How does a small protein grip a surface where greasy and charged side chains sit side by side? The target here is a helix-turn-helix protein from Lentisphaerota, and its mostly helical site mixes leucine, isoleucine and methionine with arginines, lysines and glutamates. A binder has to cover the oily parts without stranding the charges.

The target sequence: MKTDKELKIEVKQFATNIDRLAAEQKAARKARLEAPENAEAVERIQSAMEIAEQLYKARKEANITQKELAERLNTSQAAIARMERGRLNLTIQTVIRYAAACGKKVAIL

The starting design, a 77-residue minibinder: SEEEEERVFELAAEVAGEQGVQSPRIFDFGYELALQLAELSGEEDAESFLRAFFSELRGHDDDDEEFQRAARELFFQ

Backbone model:
């Protein structure tokens, strides 16, 4: 039968292995996102997420809820939530309508 | 593909169930980001992301600025 000391050593070794596996998975994912063959796709995702962040900020600055914005745009609250999560298929027309409903304009600077 | 979408959904549901995710909004957020990762770099990366995402963010309000920032950071870590 294992002593309390032996059990604590085994638990510590197990936790160390879990931490190492998690770090390896994180590093592997980062390496794949940084791979040259993925650069264009990653850039598109990053840009979509940056646009989504600006939409979110515009709504919060207007002090309205997703539901209120959905009503202004004659769409669902779920559709607003998807726009704010960084979906890739967001059209420029949709971005402009969203921004206008929040009292904002879209500009390239 | 539709088949990949179903596999990633089942994976998200499994991880969410293991971690006690109760919010449909948090689930949808994690699933949609995981699907983008699965399409880009594979389902192993989607699983790795989902475990981190639900573990760190499952108790948060997705209409919170700190949540929004953390979710994006987790995607690219």
């Amino acid at each position: 039968m294992k002593t309390d000391k032996e059990l604590k050593i085994e638990v510590k070794q197990f936790a160390t292995n879990i931490d190492r596996l998690a770090a390896e998975q994180k590093a592997a994912r980062k390496a794949r996102l940084e791979a040259p063959e993925n650069a264009e796709a990653v850039e598109r995702i990053q840009s979509a997420m940056e646009i989504a962040e600006q939409l979110y900020k515009a709504r919060k600055e207007a002090n309205i809820t997703q539901k209120e914005l959905a009503e202004r745009l004659n769409t669902s609250q779920a559709a607003i939530a998807r726009m704010e999560r960084g979906r890739l298929n967001l059209t420029i027309q949709t971005v402009i309508r969203y921004a206008a409903a929040c009292g904002k304009k879209v500009a390239i600077l | 593909s539709e088949e990949e979408e179903e596999r990633v959904f089942e994976l998200a549901a499994e991880v969410a169930g293991e971690q006690g995710v109760q919010s449909p909004r948090i689930f949808d957020f994690g699933y949609e980001l995981a699907l983008q990762l699965a399409e880009l770099s594979g389902e192993e990366d989607a699983e790795s992301f989902l475990r981190a995402f639900f573990s760190e963010l499952r108790g948060h309000d997705d209409d919170d600025e700190e949540f929004q920032r953390a979710a994006r950071e987790l995607f690219f870590q």

All structures here are models, and every binding outcome is a prediction drawn from them, with nothing measured.

The first mutant is F29A+D63T. The binder's Phe29, in helix 2, rests against target Arg85, while its loop residue Asp63 forms salt bridges with Arg59 and Lys60. The prediction places this pair far below the starting design. The model finds no reliable docking arrangement. Losing either the ring or the charge could be responsible, and this mutant cannot separate them.

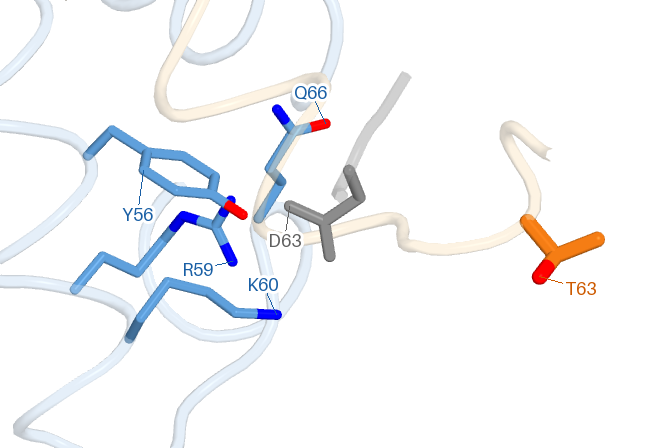
D63T overlaid on the earlier pose near target Tyr56, Arg59, Lys60 and Gln66, with the old side chain gray, the new one orange and target residues blue. Throughout, dashed lines are the polar contacts of just the one model drawn; the discussion ignores those that don't recur across predictions.

Q77N shortens the binder's final residue, which lies against target Lys26. Predicted affinity improves over the starting design. Asn77 only brushes Lys26, Arg29 and Lys30, while binder Leu37 gains contact with target Leu33. The shorter amide may let the neighboring surfaces settle together. Q77N is carried forward.

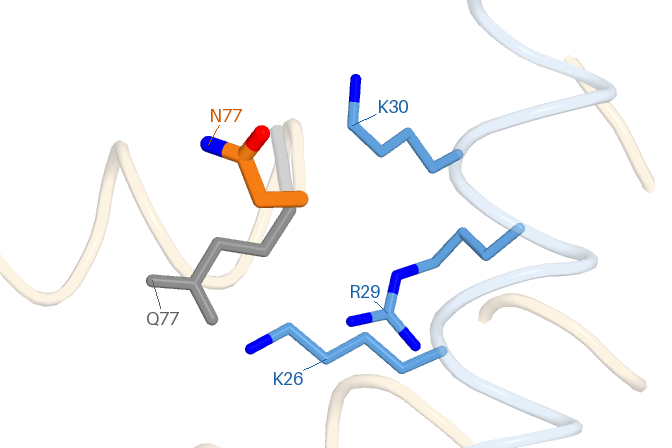
Q77N beside target Lys26, Arg29 and Lys30.

L74D puts an acid in helix 4, where the binder's Leu74 hydrogen-bonds through its backbone to target Arg29. In the model, this mutant badly underperforms the best design so far. No dependable pose emerges. Aspartate has the same backbone atoms but is charged and a poor helix former, so it may unsettle the structure that presents them.

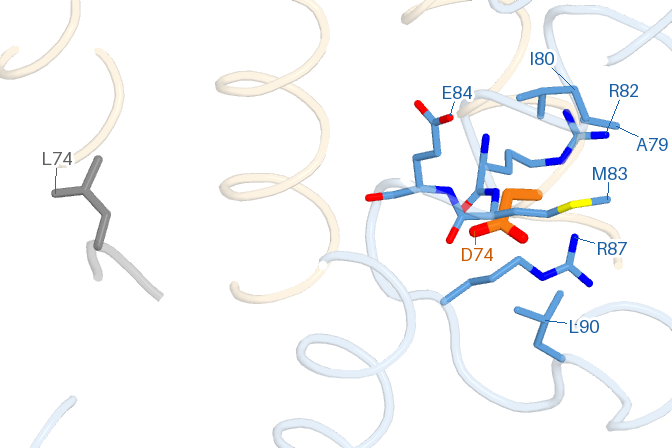
L74D overlaid on the earlier pose, with target residues including Arg82, Met83, Glu84 and Arg87.

E4L changes a helix 1 glutamate that has no lasting contact with the target. The short version: predicted binding is much worse. Leu4 makes no lasting contact either, yet binder residues 40, 41 and 76 lose touch with target Asn38, Arg32 and Val42, respectively. The effect appears indirect, and the contacts do not reveal its cause.

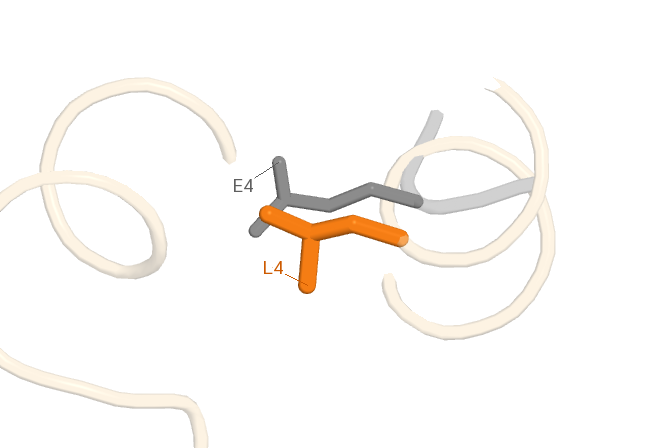
E4L, with no target residue close enough to draw.

L33M alters the binder's own Leu33, in helix 2, which grazes target Met49 and Arg85. If methionine goes in, binding is expected to weaken sharply. The complex no longer models convincingly. Such light contacts hardly explain that, so leucine's shape may matter within the binder.

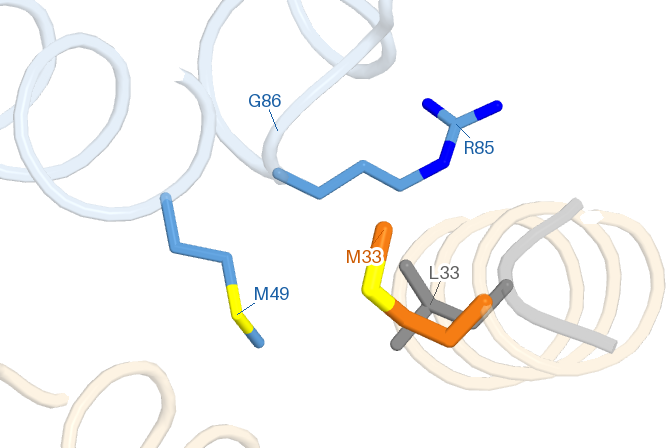
L33M near target Met49, Arg85 and Gly86.

Q68R replaces a helix 4 glutamine that leans on target Tyr56. The prediction puts it far above the best design so far. Arg68 keeps the Tyr56 contact, forms a salt bridge with Glu53, and reaches Glu84, hydrogen-bonding to its backbone. A long side chain with a positive tip seems well suited to this aromatic and acidic patch, outweighing a few contacts lost elsewhere. Q68R joins Q77N.

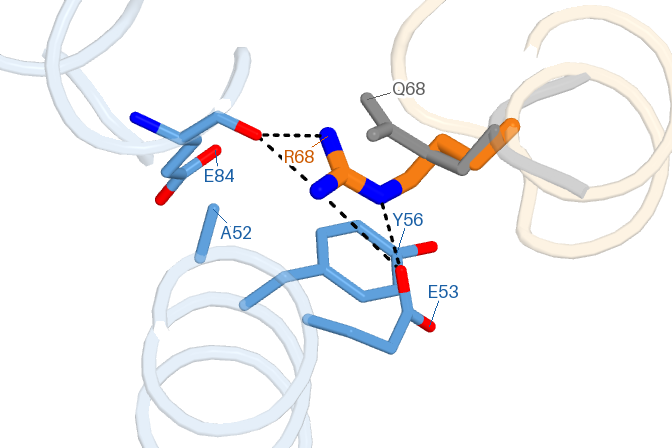
Q68R among target Ala52, Glu53, Tyr56 and Glu84.

Q36H changes a helix 2 glutamine that skims target Ile45, Met49, Gly86 and Leu88. Predicted affinity falls relative to the best design so far. His36 sits more firmly against Ile45 and Leu88, but binder Arg72 loses target Met49. The rigid ring may buy its local fit at a neighbor's expense.

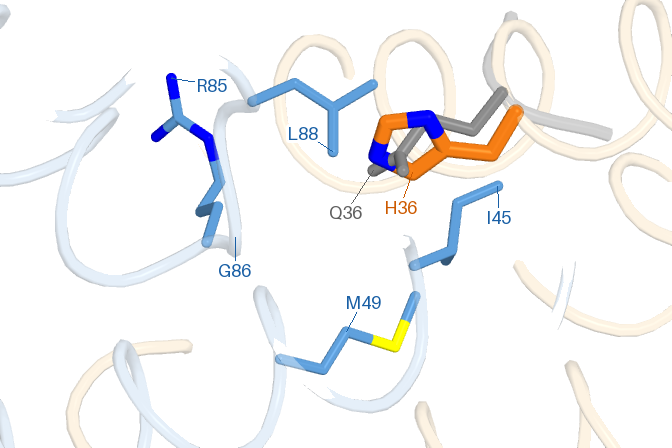
Q36H with target Ile45, Met49, Arg85, Gly86 and Leu88.

L74V puts a smaller hydrophobic residue at the binder position whose backbone bonds to target Arg29. In the model, it performs much like the best design so far. Val74 keeps that bond, and binder Phe75 adds its own backbone bond to Arg29. Given the aspartate result, nonpolar character may matter more here than exact size. Leu74 stays for now.

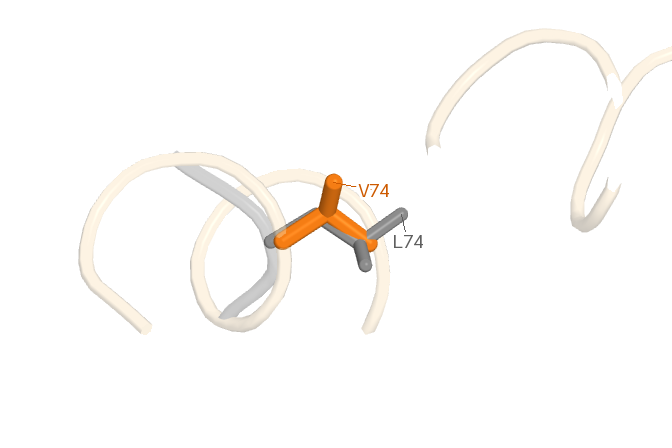
L74V, with no target residue near enough to show.

L33I swaps the binder's Leu33, at the fringe of target Met49 and Arg85, for its isomer. In short, binding is predicted to be worse. Ile33 has no persistent target contact. With methionine also disfavored, the position seems to need leucine's particular shape, beyond being hydrophobic.

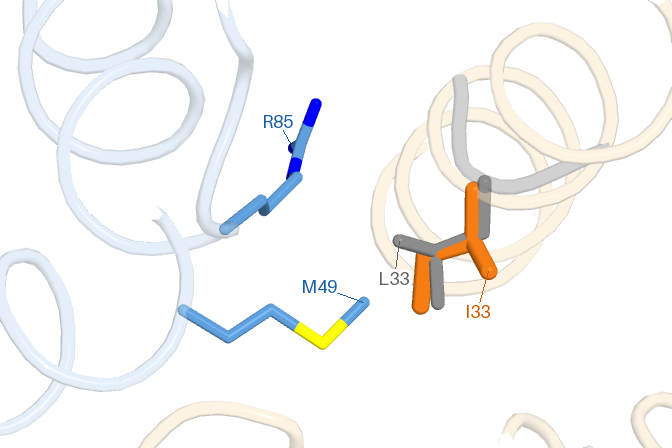
L33I near target Met49 and Arg85.

F75L removes the helix 4 ring that lies against target Ile45 and Met49. With leucine here, binding is predicted to weaken greatly. Leu75 meets target Leu33 instead, and although a few contacts appear elsewhere, binder Glu32 loses its salt bridge to Arg85 and helix 2 loses contacts with target Arg29 and Val42. Leucine is probably too small to span the hydrophobic patch, letting the interface shift.

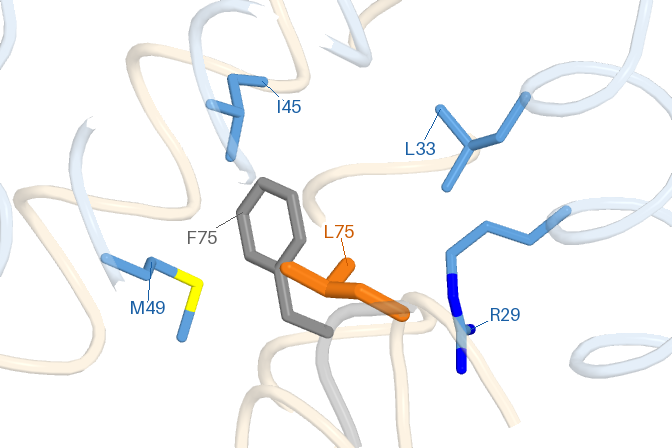
F75L with target Arg29, Leu33, Ile45 and Met49.

R68M exchanges the binder arginine that engages target Glu53, Tyr56 and Glu84 for a long, neutral side chain. The prediction lands far below the best design so far. The model cannot place this mutant with confidence. Methionine offers neither arginine's charge nor the hydrogen-bond donors that even glutamine has, which suggests that reach alone is insufficient.

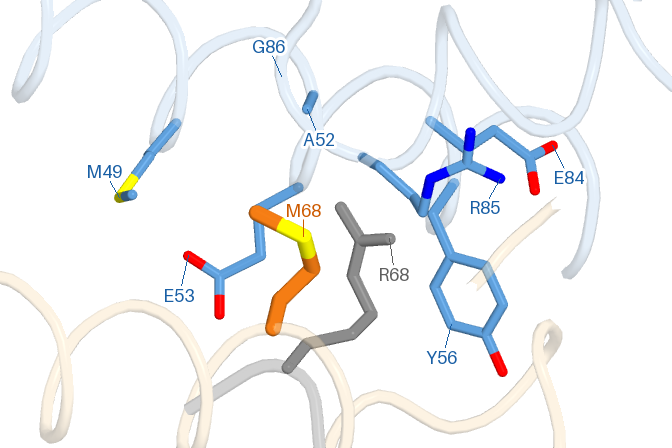
R68M with target residues including Glu53, Tyr56 and Glu84.

D28H replaces a helix 2 aspartate that only just reaches target Arg85. Predicted affinity holds about level with the best design so far. His28 is similarly peripheral, and binder Asp64 gains a backbone hydrogen bond to target Tyr56. The acid apparently contributes little despite the nearby arginine. The mutation is not kept.

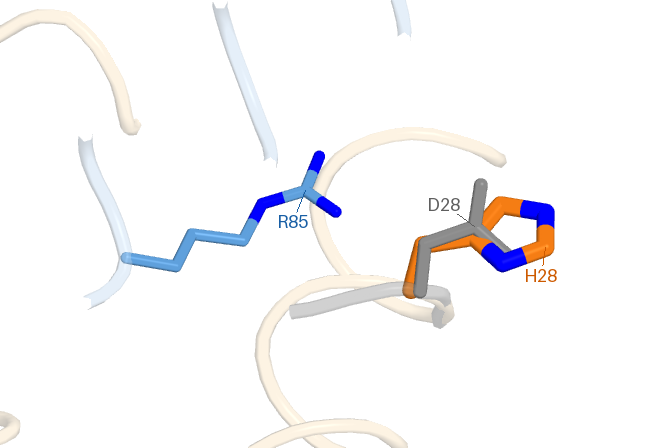
D28H beside target Arg85.

S41A removes the hydroxyl from the binder's Ser41, which nestles against target Arg32 from helix 2. The modeled mutant falls far short of the best design so far. Ala41 makes only glancing contact with Arg32 and Leu33, while binder Leu40 picks up target Ile45. A small polar group may suit the arginine's surroundings better, though no hydrogen bond from this serine is evident.

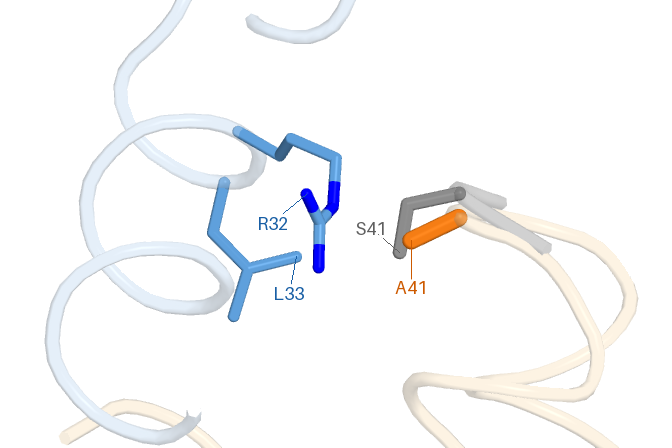
S41A next to target Arg32 and Leu33.

L40K introduces a charge in helix 2, where binder Leu40 sits against target Leu33, Asn38 and Val42. The upshot is that binding is predicted to be much weaker. Lys40 contacts Ala41 instead and approaches the positive Arg44, while binder Ser41 loses Arg32. Lost hydrophobic packing and charge repulsion probably both contribute.

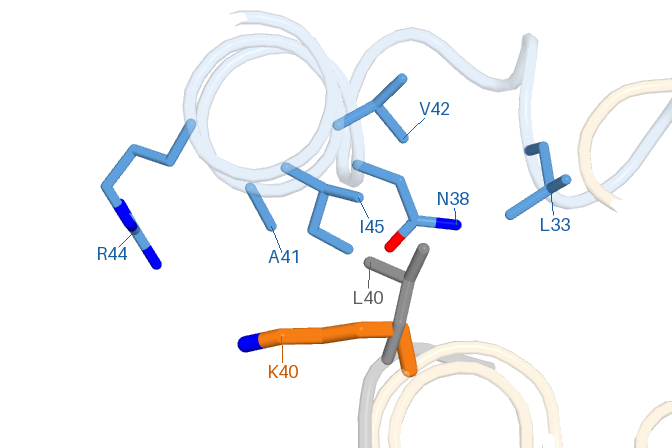
L40K with target Leu33, Asn38, Ala41, Val42, Arg44 and Ile45.

F29W+L74I enlarges the binder ring resting on target Arg85 and changes the leucine whose backbone bonds to target Arg29. If both go in, binding is expected to improve. Trp29 and Ile74 preserve those contacts. Binder Asp64 gains a backbone bond to Tyr56, and Arg68 trades packing against Glu84 for packing against Glu53. Tryptophan's broader face could suit arginine's flat, charged group, but neither mutation is tested alone, so the credit belongs to the pair. Both are carried forward.

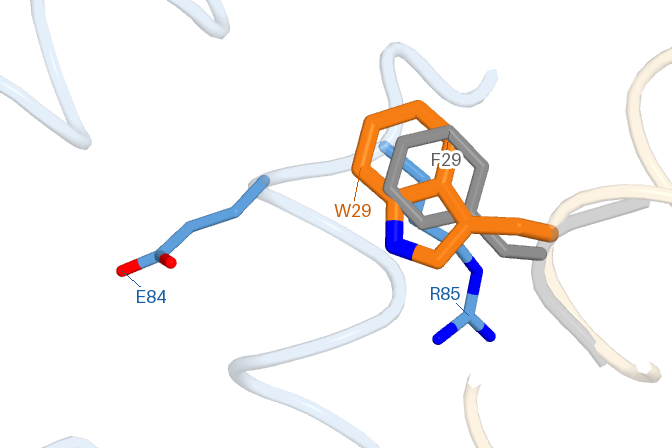
F29W near target Glu84 and Arg85.

F75M puts a flexible chain in place of the binder ring that now spans target Leu33, Ile45 and Met49. The prediction ranks it below the best design so far. Met75 retains only Met49. Despite small gains elsewhere, contacts with target Arg82 and Arg29 slip, and binder Asn77 loses a hydrogen bond to Lys30. As with leucine, a nonaromatic side chain seems unable to cover the whole patch.

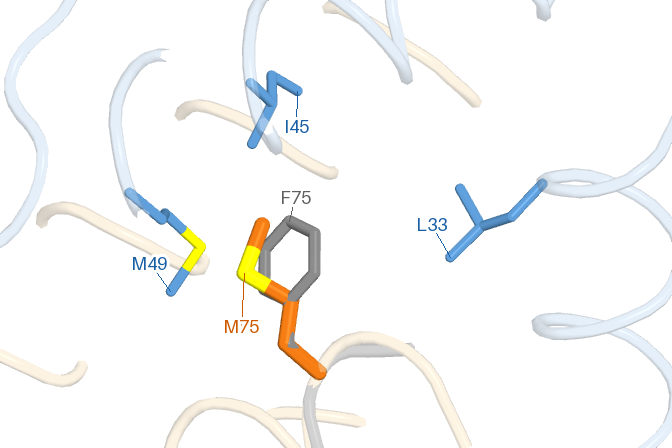
F75M with target Leu33, Ile45 and Met49.

The best design overall carries F29W+Q68R+L74I+Q77N. It has a confidently modeled interface and is predicted to bind far better than the starting design.

Its sequence: SEEEEERVFELAAEVAGEQGVQSPRIFDWGYELALQLAELSGEEDAESFLRAFFSELRGHDDDDEEFRRAAREIFFN

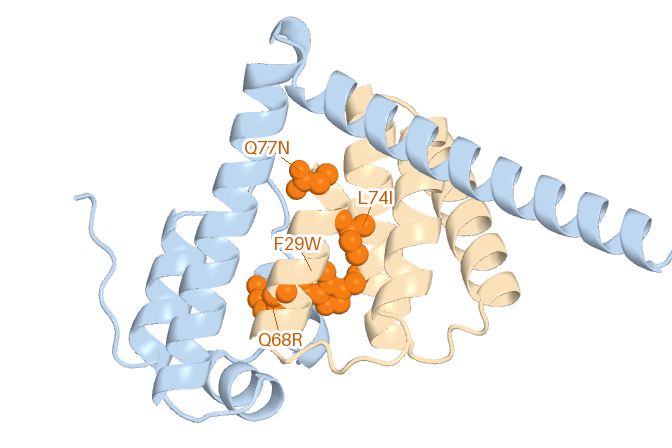
The final complex, with the target pale blue, the binder pale orange and the mutated side chains as orange spheres.

For this target, the predictions favor a hydrophobic center with well-placed polar groups around it. At the center, they favor the binder's Phe75 across target Leu33, Ile45 and Met49, with Leu40 against target Leu33 and Asn38. Toward the edge, they favor arginine at binder position 68, facing Glu53, Tyr56 and the Glu84 backbone, plus serine at 41 and asparagine at 77. They also prefer leucine at binder position 33, glutamine over histidine at 36, and a nonpolar residue at 74.

The best model also sets an aromatic ring at binder position 29 against target Arg85, and pairs binder Glu32 with Arg85, Asp45 with Arg32, and Asp63 with Arg59 and Lys60, though none of these is tested on its own. The predictions argue against introducing lysine at binder position 40 or aspartate at 74, removing the ring at 75, and stripping the polar groups from 41 or 68. They also disfavor leucine at position 4, a reminder that a residue away from the interface can still matter.